# Redesigning a minibinder against dihydrofolate reductase

The starting design was a helical minibinder of 71 residues, modeled with its second helix lying across dihydrofolate reductase from an Alphaproteobacteria bacterium.

Target sequence: MSIELVVAVAQNGVIGAGGKMPWHIPDDLKHFKKITTGHPILMGRKTWESLPRKPLPNRKNIVMTSQSLNVPPEVICVATIEEAIAAASEGEGGSEGGEKLMVIGGGKIYKLFEPYASCIHLTEINADIEGDTYFHITNSDAWQETSRETHPLMEPNSHHSHPYAFTTLVRIK

Starting binder: HESGAERRERERAERDNAENYALYDELAPLMIARGLVDELKKIKFLIVMSANHEERMAVKARMEALIAKLQ

Folding the sequences together gives this model.
Amino acid sequence: MSIELVVAVAQNGVIGAGGKMPWHIPDDLKHFKKITTGHPILMGRKTWESLPRKPLPNRKNIVMTSQSLNVPPEVICVATIEEAIAAASEGEGGSEGGEKLMVIGGGKIYKLFEPYASCIHLTEINADIEGDTYFHITNSDAWQETSRETHPLMEPNSHHSHPYAFTTLVRIK
Amino acid sequence: HESGAERRERERAERDNAENYALYDELAPLMIARGLVDELKKIKFLIVMSANHEERMAVKARMEALIAKLQ
């Protein structure tokens, strides 16, 4: 079981402002879908509530909350990391149960799971942006960048508000 | 192996998505110019996360109505 984070983050560490991402990067959604499809996804209650369409299709949706939550029967609610890992491991081999648990936010959930993560899929927003929610890697020496795909502001048909990059960090110690 | 029925549905999904991405490219500058970025974000989410033909057609119709309104 590999625990992986999927995070869009500004240069100054901001991941959210007032419960929303304070940028517009449409191609990040396609990237997110590509990375997460076929794997269990883990999110907090506020992230779940923010989804315009839920559950996310073609992925086991796991919501971490200590509160009662009314969800479709295919969605799994858990209260602890151990329960989240157990829920992600259940099912037949292949796409539903398996090799990866994809942690998709928010800030408290990233902080809780970062110590267990072997990989971070970053969308780096190349701007300083005002916000109230942050993502911080606690030991940068433990991570190695293994890929980088840069997207400048003037790409055709992208309509994105800021330059950005998709990067992958792999834990090395 | 992919069945004939599965291939036809995959090919329909590809056509539906291609149409929706093209409509999005037409719609996005209209909505950005008018400060409707939050609604545009929801539309992109619905395009990317659609699960079937019915959902793809619903978001298509929503975009067509917005293009007609905002032109």
């Amino acid at each position: 079981m590999s625990i992986e984070l999927v995070v869009a983050v500004a240069q100054n560490g901001v991941i959210g402002a007032g419960g929303k991402m304070p940028w517009h990067i449409p191609d990040d959604l396609k990237h997110f879908k590509k990375i997460t499809t076929g794997h269990p996804i883990l999110m907090g209650r506020k992230t779940w509530e923010s989804l315009p369409r839920k559950p996310l299709p073609n992925r086991k949706n796991i919501v971490m909350t200590s509160q009662s939550l009314n969800v479709p029967p295919e969605v799994i609610c858990v209260a602890t990391i151990e329960e989240a890992i157990a829920a992600a491991s259940e099912g037949e081999g292949g796409s539903e149960g398996g090799e990866k648990l994809m942690v998709i936010g928010g800030g408290k959930i990233y902080k809780l799971f970062e110590p267990y993560a072997s990989c971070i899929h970053l969308t780096e927003i190349n701007a300083d942006i005002e916000g109230d929610t942050y993502f911080h890697i606690t030991n940068s020496d433990a991570w190695q960048e293994t890929s980088r795909e840069t997207h400048p502001l003037m790409e055709p048909n992208s309509h994105h508000s800021h330059p950005y990059a998709f990067t992958t960090l792999v834990r090395i110690k | 192996h992919e069945s004939g029925a599965e291939r036809r549905e995959r090919e329909r999904a590809e056509r539906d998505n291609a149409e929706n991405y093209a409509l999005y490219d037409e719609l996005a500058p209209l909505m950005i110019a008018r400060g409707l970025v939050d609604e545009l974000k929801k539309i992109k989410f619905l395009i990317v996360m659609s699960a079937n033909h019915e959902e793809r057609m619903a978001v298509k119709a929503r975009m067509e109505a917005l293009i007609a309104k905002l032109q």

On that helix, Lys44, Phe45, Val48 and Met49 met a largely nonpolar target surface that included Pro26, Leu29, Phe32, Leu51, Pro52 and Leu56. The binder's Val37, Leu40 and Lys41 gathered around the target's His24, while its first helix reached target residues His24, Pro26, Lys30 and His159. Salt bridges joined binder Asp38 to target Lys20 and binder Glu55 to target Arg53.

All structures and binding effects described here were computed, and none has been tested by experiment. Each round changed one binder residue in the template, meaning the best design up to that point.

## Round 1: leucine 40 to glutamate

Changing leucine 40 to glutamate was predicted to be strongly deleterious. Leu40, on the second helix, had rested against the target's His24, and the variant could not be placed on the target with confidence. A carboxylate may have been poorly accommodated at this spot.

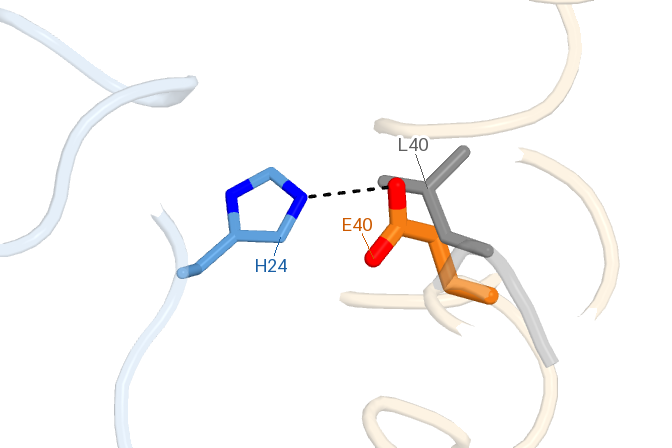
Leucine 40 to glutamate beside target His24, with the old side chain in gray, the new one in orange and the target in blue. Only one of the repeated predictions is pictured each time, with dashes for its possible hydrogen bonds; a bond that most other predictions lack is treated as absent in the text.

## Round 2: methionine 49 to glutamate

With methionine 49 changed to glutamate, predicted affinity rose. The methionine had touched the target's Phe32 and Leu56. Glutamate gave up Phe32, kept Leu56 and formed a salt bridge with target Arg59, while binder Leu46 picked up target Pro52. Pairing with a positive charge at the rim of the nonpolar patch probably outweighed the lost packing. This variant became the template.

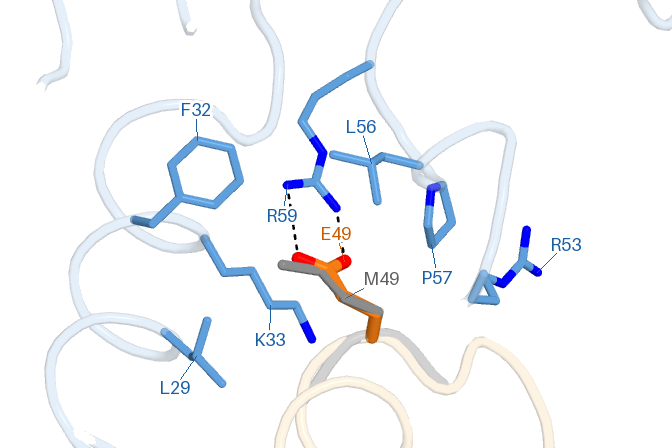
Methionine 49 to glutamate among target residues including Phe32, Leu56 and Arg59.

## Round 3: glutamate 55 to arginine

The change of glutamate 55 to arginine came out far behind in the prediction. From the third helix, Glu55 had paired with the target's Arg53. The variant had no reliable binding mode, plausibly because the reversed charge turned an attraction into a repulsion.

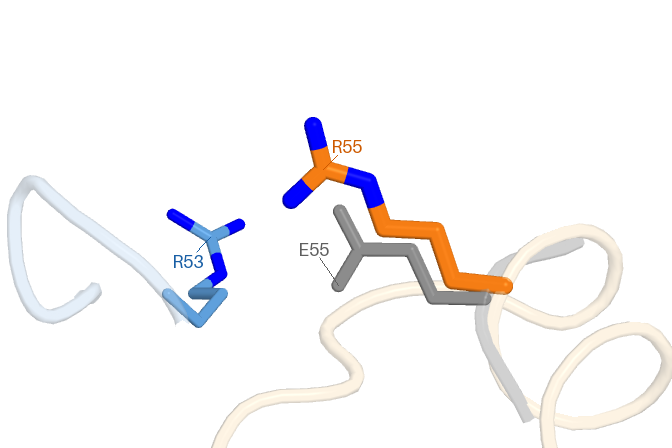
Glutamate 55 to arginine near target Arg53, with the variant superimposed on the template's pose.

## Round 4: valine 37 to alanine

Predicted affinity fell when valine 37 was changed to alanine. Valine had leaned on the target's His24 from the beginning of the second helix, whereas alanine made no lasting contact. Its methyl group was presumably too short to reach the ring.

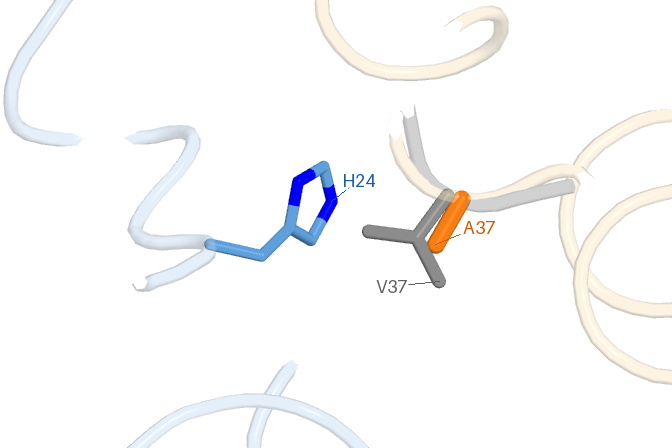
Valine 37 to alanine beside target His24.

## Round 5: glutamate 49 to glycine

Changing glutamate 49 to glycine was predicted to be very harmful. Glycine had no side chain to touch the target's Leu56 or pair with its Arg59, and the modeled complex became uncertain. The extra backbone flexibility may also have loosened the end of the binding helix.

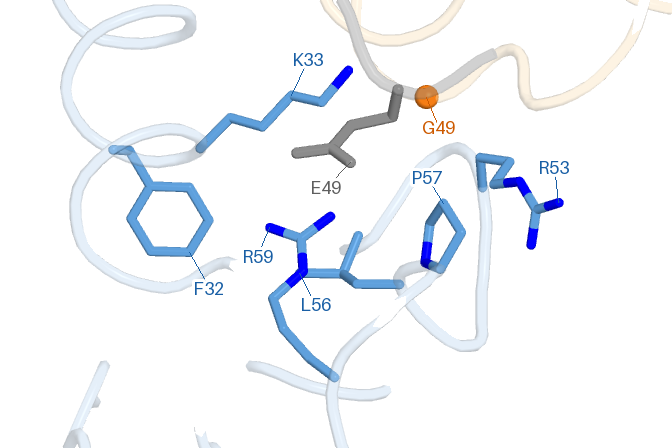
Glutamate 49 to glycine, overlaid on the template's pose near target Leu56 and Arg59.

## Round 6: valine 48 to tryptophan

Predicted affinity dropped sharply with the change of valine 48 to tryptophan. Valine had nestled against Leu29, Lys30 and Lys33 of a target helix, with a backbone hydrogen bond to Lys33. No convincing placement emerged for the variant, suggesting that an indole was too bulky where the helices met.

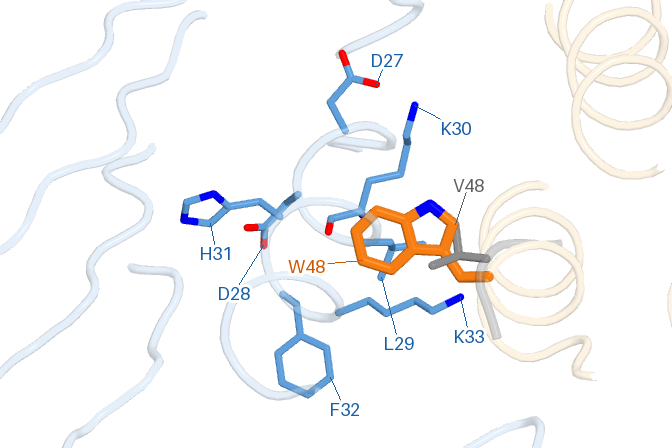
Valine 48 to tryptophan, superimposed on the template's pose beside target Leu29, Lys30 and Lys33.

## Round 7: aspartate 25 to glutamate

Changing aspartate 25 to glutamate was predicted to be neutral. On the first helix, aspartate had only grazed the target's Asn157 and His159. The longer glutamate hydrogen-bonded to His159, and binder Glu49 gained a contact with target Lys33. A peripheral hydrogen bond competes with water, which may explain the lack of benefit. The template kept Asp25.

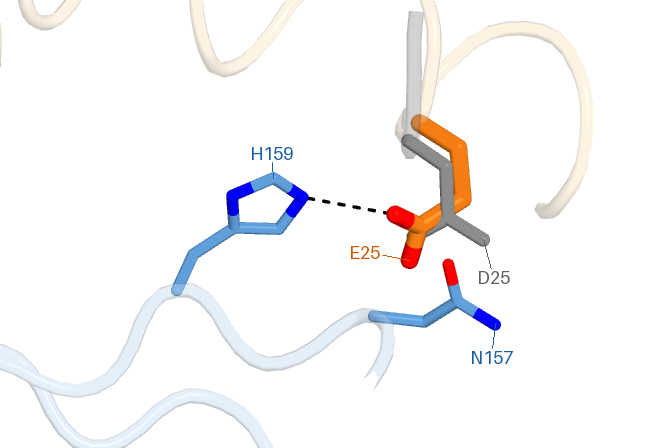
Aspartate 25 to glutamate near target Asn157 and His159.

## Round 8: lysine 44 to phenylalanine

The change of lysine 44 to phenylalanine came out ahead in the prediction. Lysine had lain against the target's Pro26 and Leu29, and the ring kept both while reaching His24 and Lys30 as well. It probably covered this surface better and avoided placing a charge against nonpolar groups.

Elsewhere, binder Glu49 gained a contact with target Lys33 and a backbone hydrogen bond with Arg53, while binder Val37 and Leu40 let go of target His24. Phe44 joined Glu49 in the template.

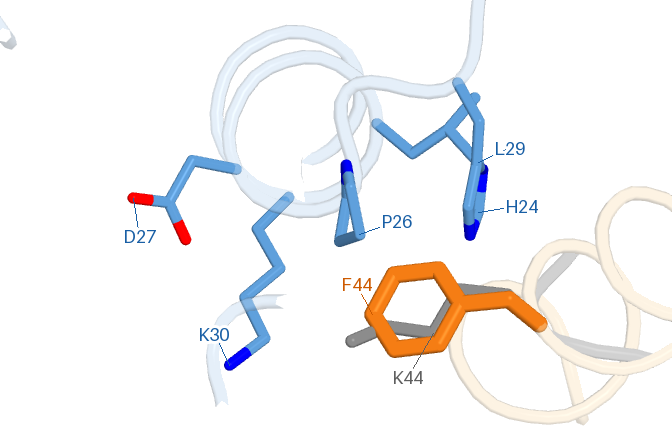
Lysine 44 to phenylalanine against target His24, Pro26, Leu29 and Lys30.

## Round 9: phenylalanine 45 to asparagine

Changing phenylalanine 45 to asparagine was predicted to be deleterious. The ring had spanned the target's Leu29, Leu51, Pro52, Arg53 and Leu56, but asparagine retained only Leu29 and Pro52. Binder Leu46 and Glu49 also lost their hold on target Arg53, and Glu49 on Lys33. A small polar amide seemed a poor filler for this hydrophobic site.

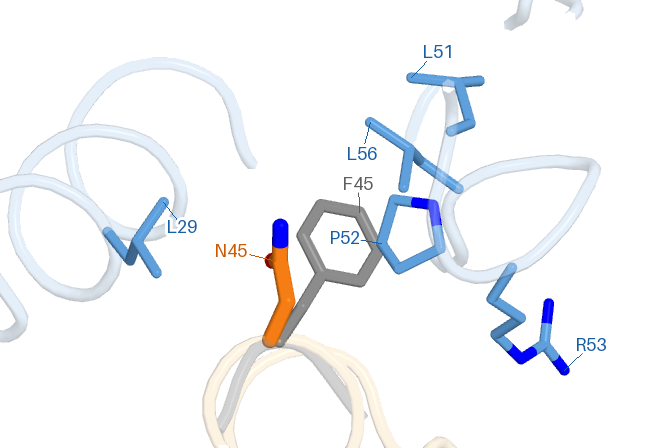
Phenylalanine 45 to asparagine among target Leu29, Leu51, Pro52, Arg53 and Leu56.

## Round 10: leucine 46 to serine

With leucine 46 changed to serine, predicted affinity fell steeply. Leucine had covered the target's Pro52 and Arg53, while serine stayed in touch with neither, and binder Phe45 slipped away from target Leu51. The leucine likely both gripped this target loop and supported its aromatic neighbor.

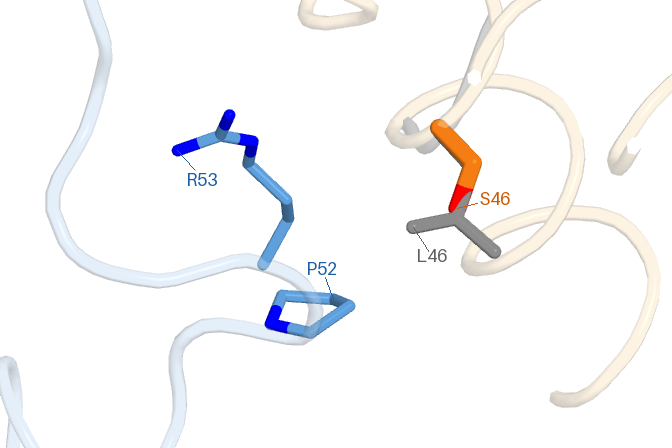
Leucine 46 to serine beside target Pro52 and Arg53.

## Round 11: proline 29 to leucine

Changing proline 29 to leucine was predicted to be harmless, though no improvement. The binder's proline, on the first helix, had just brushed target His159, and leucine settled against it more fully. Extra packing at this edge apparently mattered little, and the proline stayed.

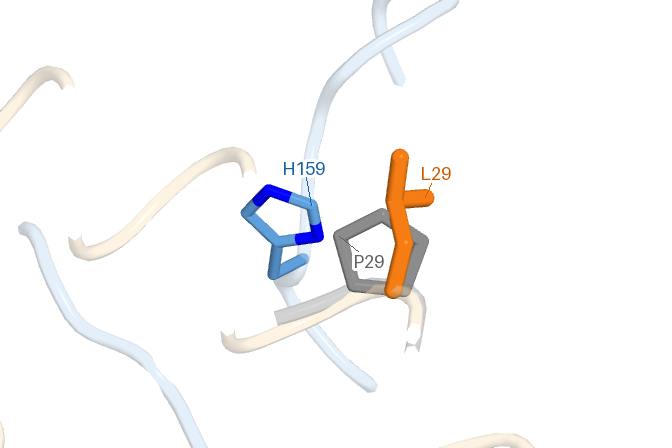
Proline 29 to leucine near target His159.

## Round 12: leucine 40 to alanine

Predicted affinity held steady when leucine 40 was changed to alanine. In this template the leucine only skimmed target His24. Alanine lost even that, while binder Asp25 gained a hydrogen bond to target His159. The change was not kept, but it suggested that glutamate's charge, more than the missing leucine, had caused the trouble in round 1, although the templates differed.

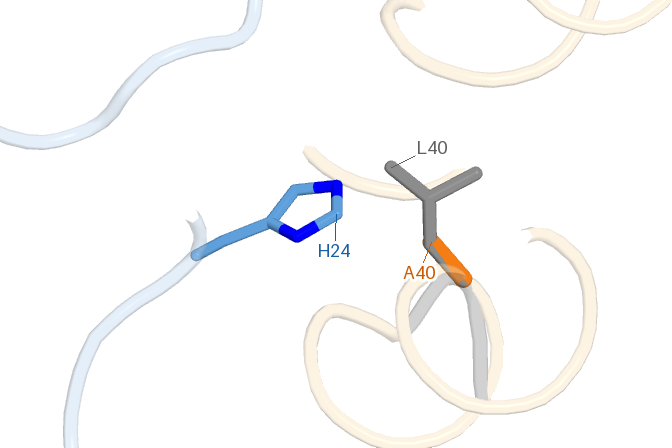
Leucine 40 to alanine beside target His24.

## Round 13: alanine 5 to glutamate

The change of alanine 5 to glutamate came out level in the prediction and was not adopted. Neither residue engaged the target from this position early in the first helix, so the added charge probably just faced solvent.

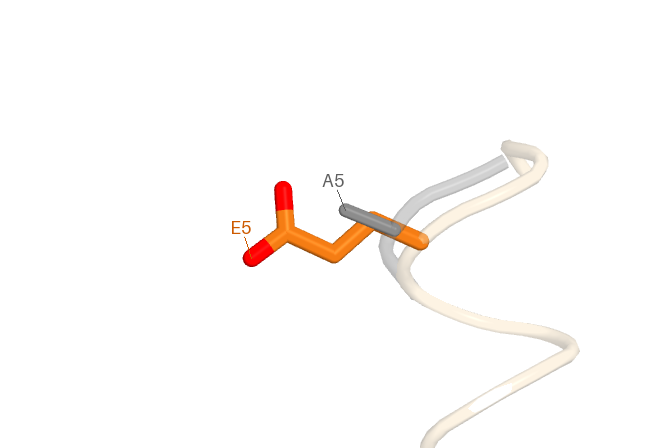
Alanine 5 to glutamate, with no target residue close enough to show.

## Round 14: tyrosine 24 to asparagine

Changing tyrosine 24 to asparagine was predicted to be neutral. The binder's tyrosine had hydrogen-bonded to target His24 and rested against His159. Asparagine kept only a faint contact with His159, and binder Phe45 lost target Leu29. Those interactions appeared dispensable in this variant, but with nothing gained, Tyr24 remained.

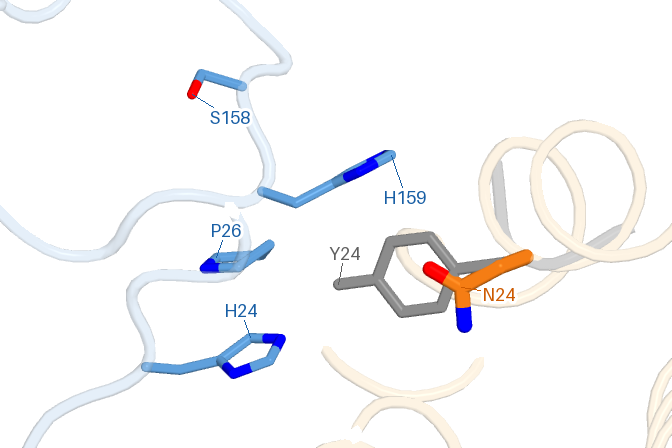
Tyrosine 24 to asparagine near target His24 and His159.

## Round 15: lysine 41 to phenylalanine

Predicted affinity was little altered by changing lysine 41 to phenylalanine. Lysine had hydrogen-bonded to the backbone of target Met21 and lain along Trp23 and His24, whereas the ring contacted target Met21 and Leu29.

Binder Val37 and Leu40 returned to target His24, and binder Asp25 bonded to target His159. However, the binder lost Asp38's salt bridge to target Lys20 and Glu49's backbone bond with target Arg53. Gains and losses seemed to cancel, and the template stood.

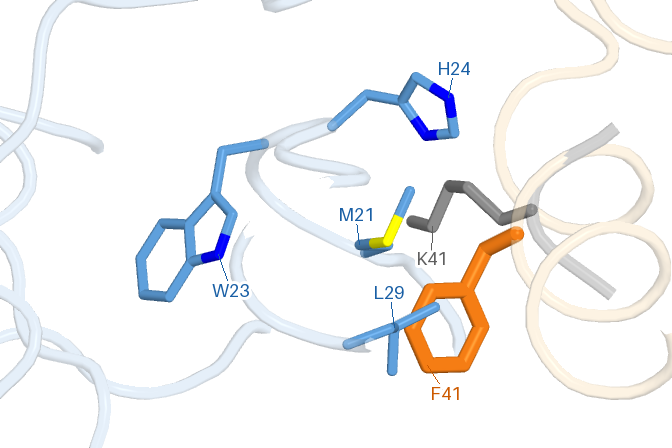
Lysine 41 to phenylalanine among target Met21, Trp23, His24 and Leu29.

## Round 16: lysine 41 to glutamate

Changing lysine 41 to glutamate came out even in the prediction. Glutamate traded the lysine's contacts for a hydrogen bond to target His24, against which binder Tyr24, Val37 and Leu40 now also rested. Binder Glu49 lost its backbone bond with target Arg53. Lys41 was retained, though the position appeared able to find partners for quite different side chains.

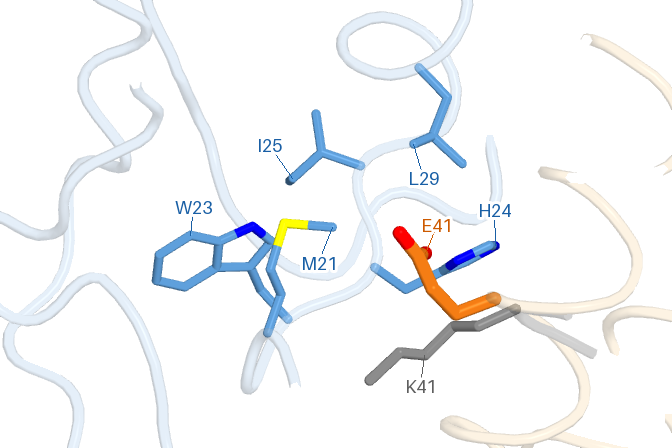
Lysine 41 to glutamate near target Met21, Trp23 and His24.

## Round 17: tyrosine 24 to leucine

The change of tyrosine 24 to leucine was predicted to be severely deleterious. Leucine kept neither the hydrogen bond to target His24 nor the contact with His159. Since asparagine had given up nearly as much without penalty, the contacts did not explain the result. The site may prefer a side chain with a polar group.

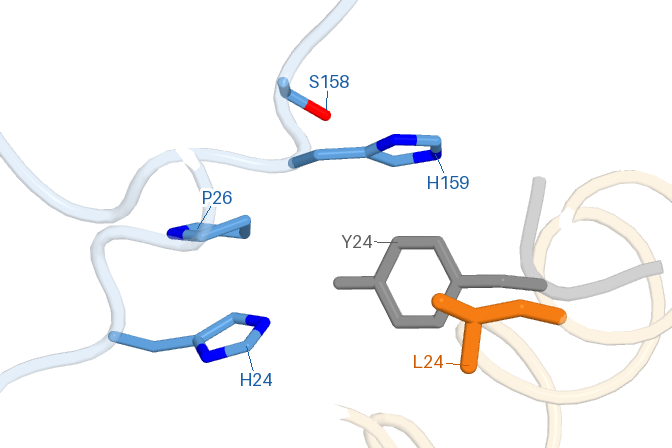
Tyrosine 24 to leucine near target His24 and His159.

## Round 18: tyrosine 21 to glutamine

With tyrosine 21 changed to glutamine, predicted affinity stayed about the same. The first-helix tyrosine had lain against the target's Lys30, and glutamine hydrogen-bonded to it instead. Lysine offers both a hydrocarbon stem and a charged tip, so either interaction may have served. The template kept Tyr21.

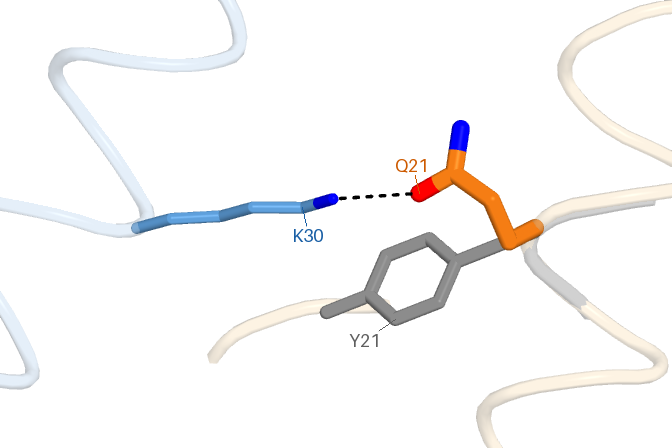
Tyrosine 21 to glutamine beside target Lys30.

## The resulting design

The best design was the template from round 8, carrying methionine 49 to glutamate and lysine 44 to phenylalanine. It came out far ahead of the starting design in the prediction, with a confidently modeled interface.

Final binder: HESGAERRERERAERDNAENYALYDELAPLMIARGLVDELKKIFFLIVESANHEERMAVKARMEALIAKLQ

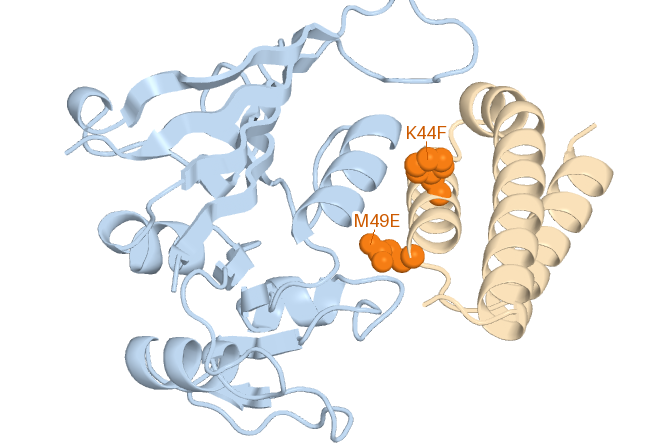
The whole final complex, with the target in pale blue, the binder in pale orange and the changed side chains, Phe44 and Glu49, as orange spheres.

## What this target wants from a binder

The predictions favored a hydrophobic center on the binder's second helix. Phe44 covered the target's Pro26 and Leu29, Phe45 reached from Leu29 to Leu56, and Leu46 held Pro52 and Arg53. The compact Val48 fitted against the target helix. Beside this center, the predictions favored acidic side chains facing the target's arginines, with Glu49 opposite Arg59 and Glu55 opposite Arg53.

The choices to avoid in the binder, by the same predictions, were small polar residues at 45 or 46, tryptophan at 48, glycine at 49 and a positive charge at 55. Glutamate at 40, leucine at 24 and, in an earlier template, alanine at 37 also fared poorly. Binder positions 5, 21, 25, 29 and 41 tolerated the changes tried, but new contacts around the periphery brought no predicted gain.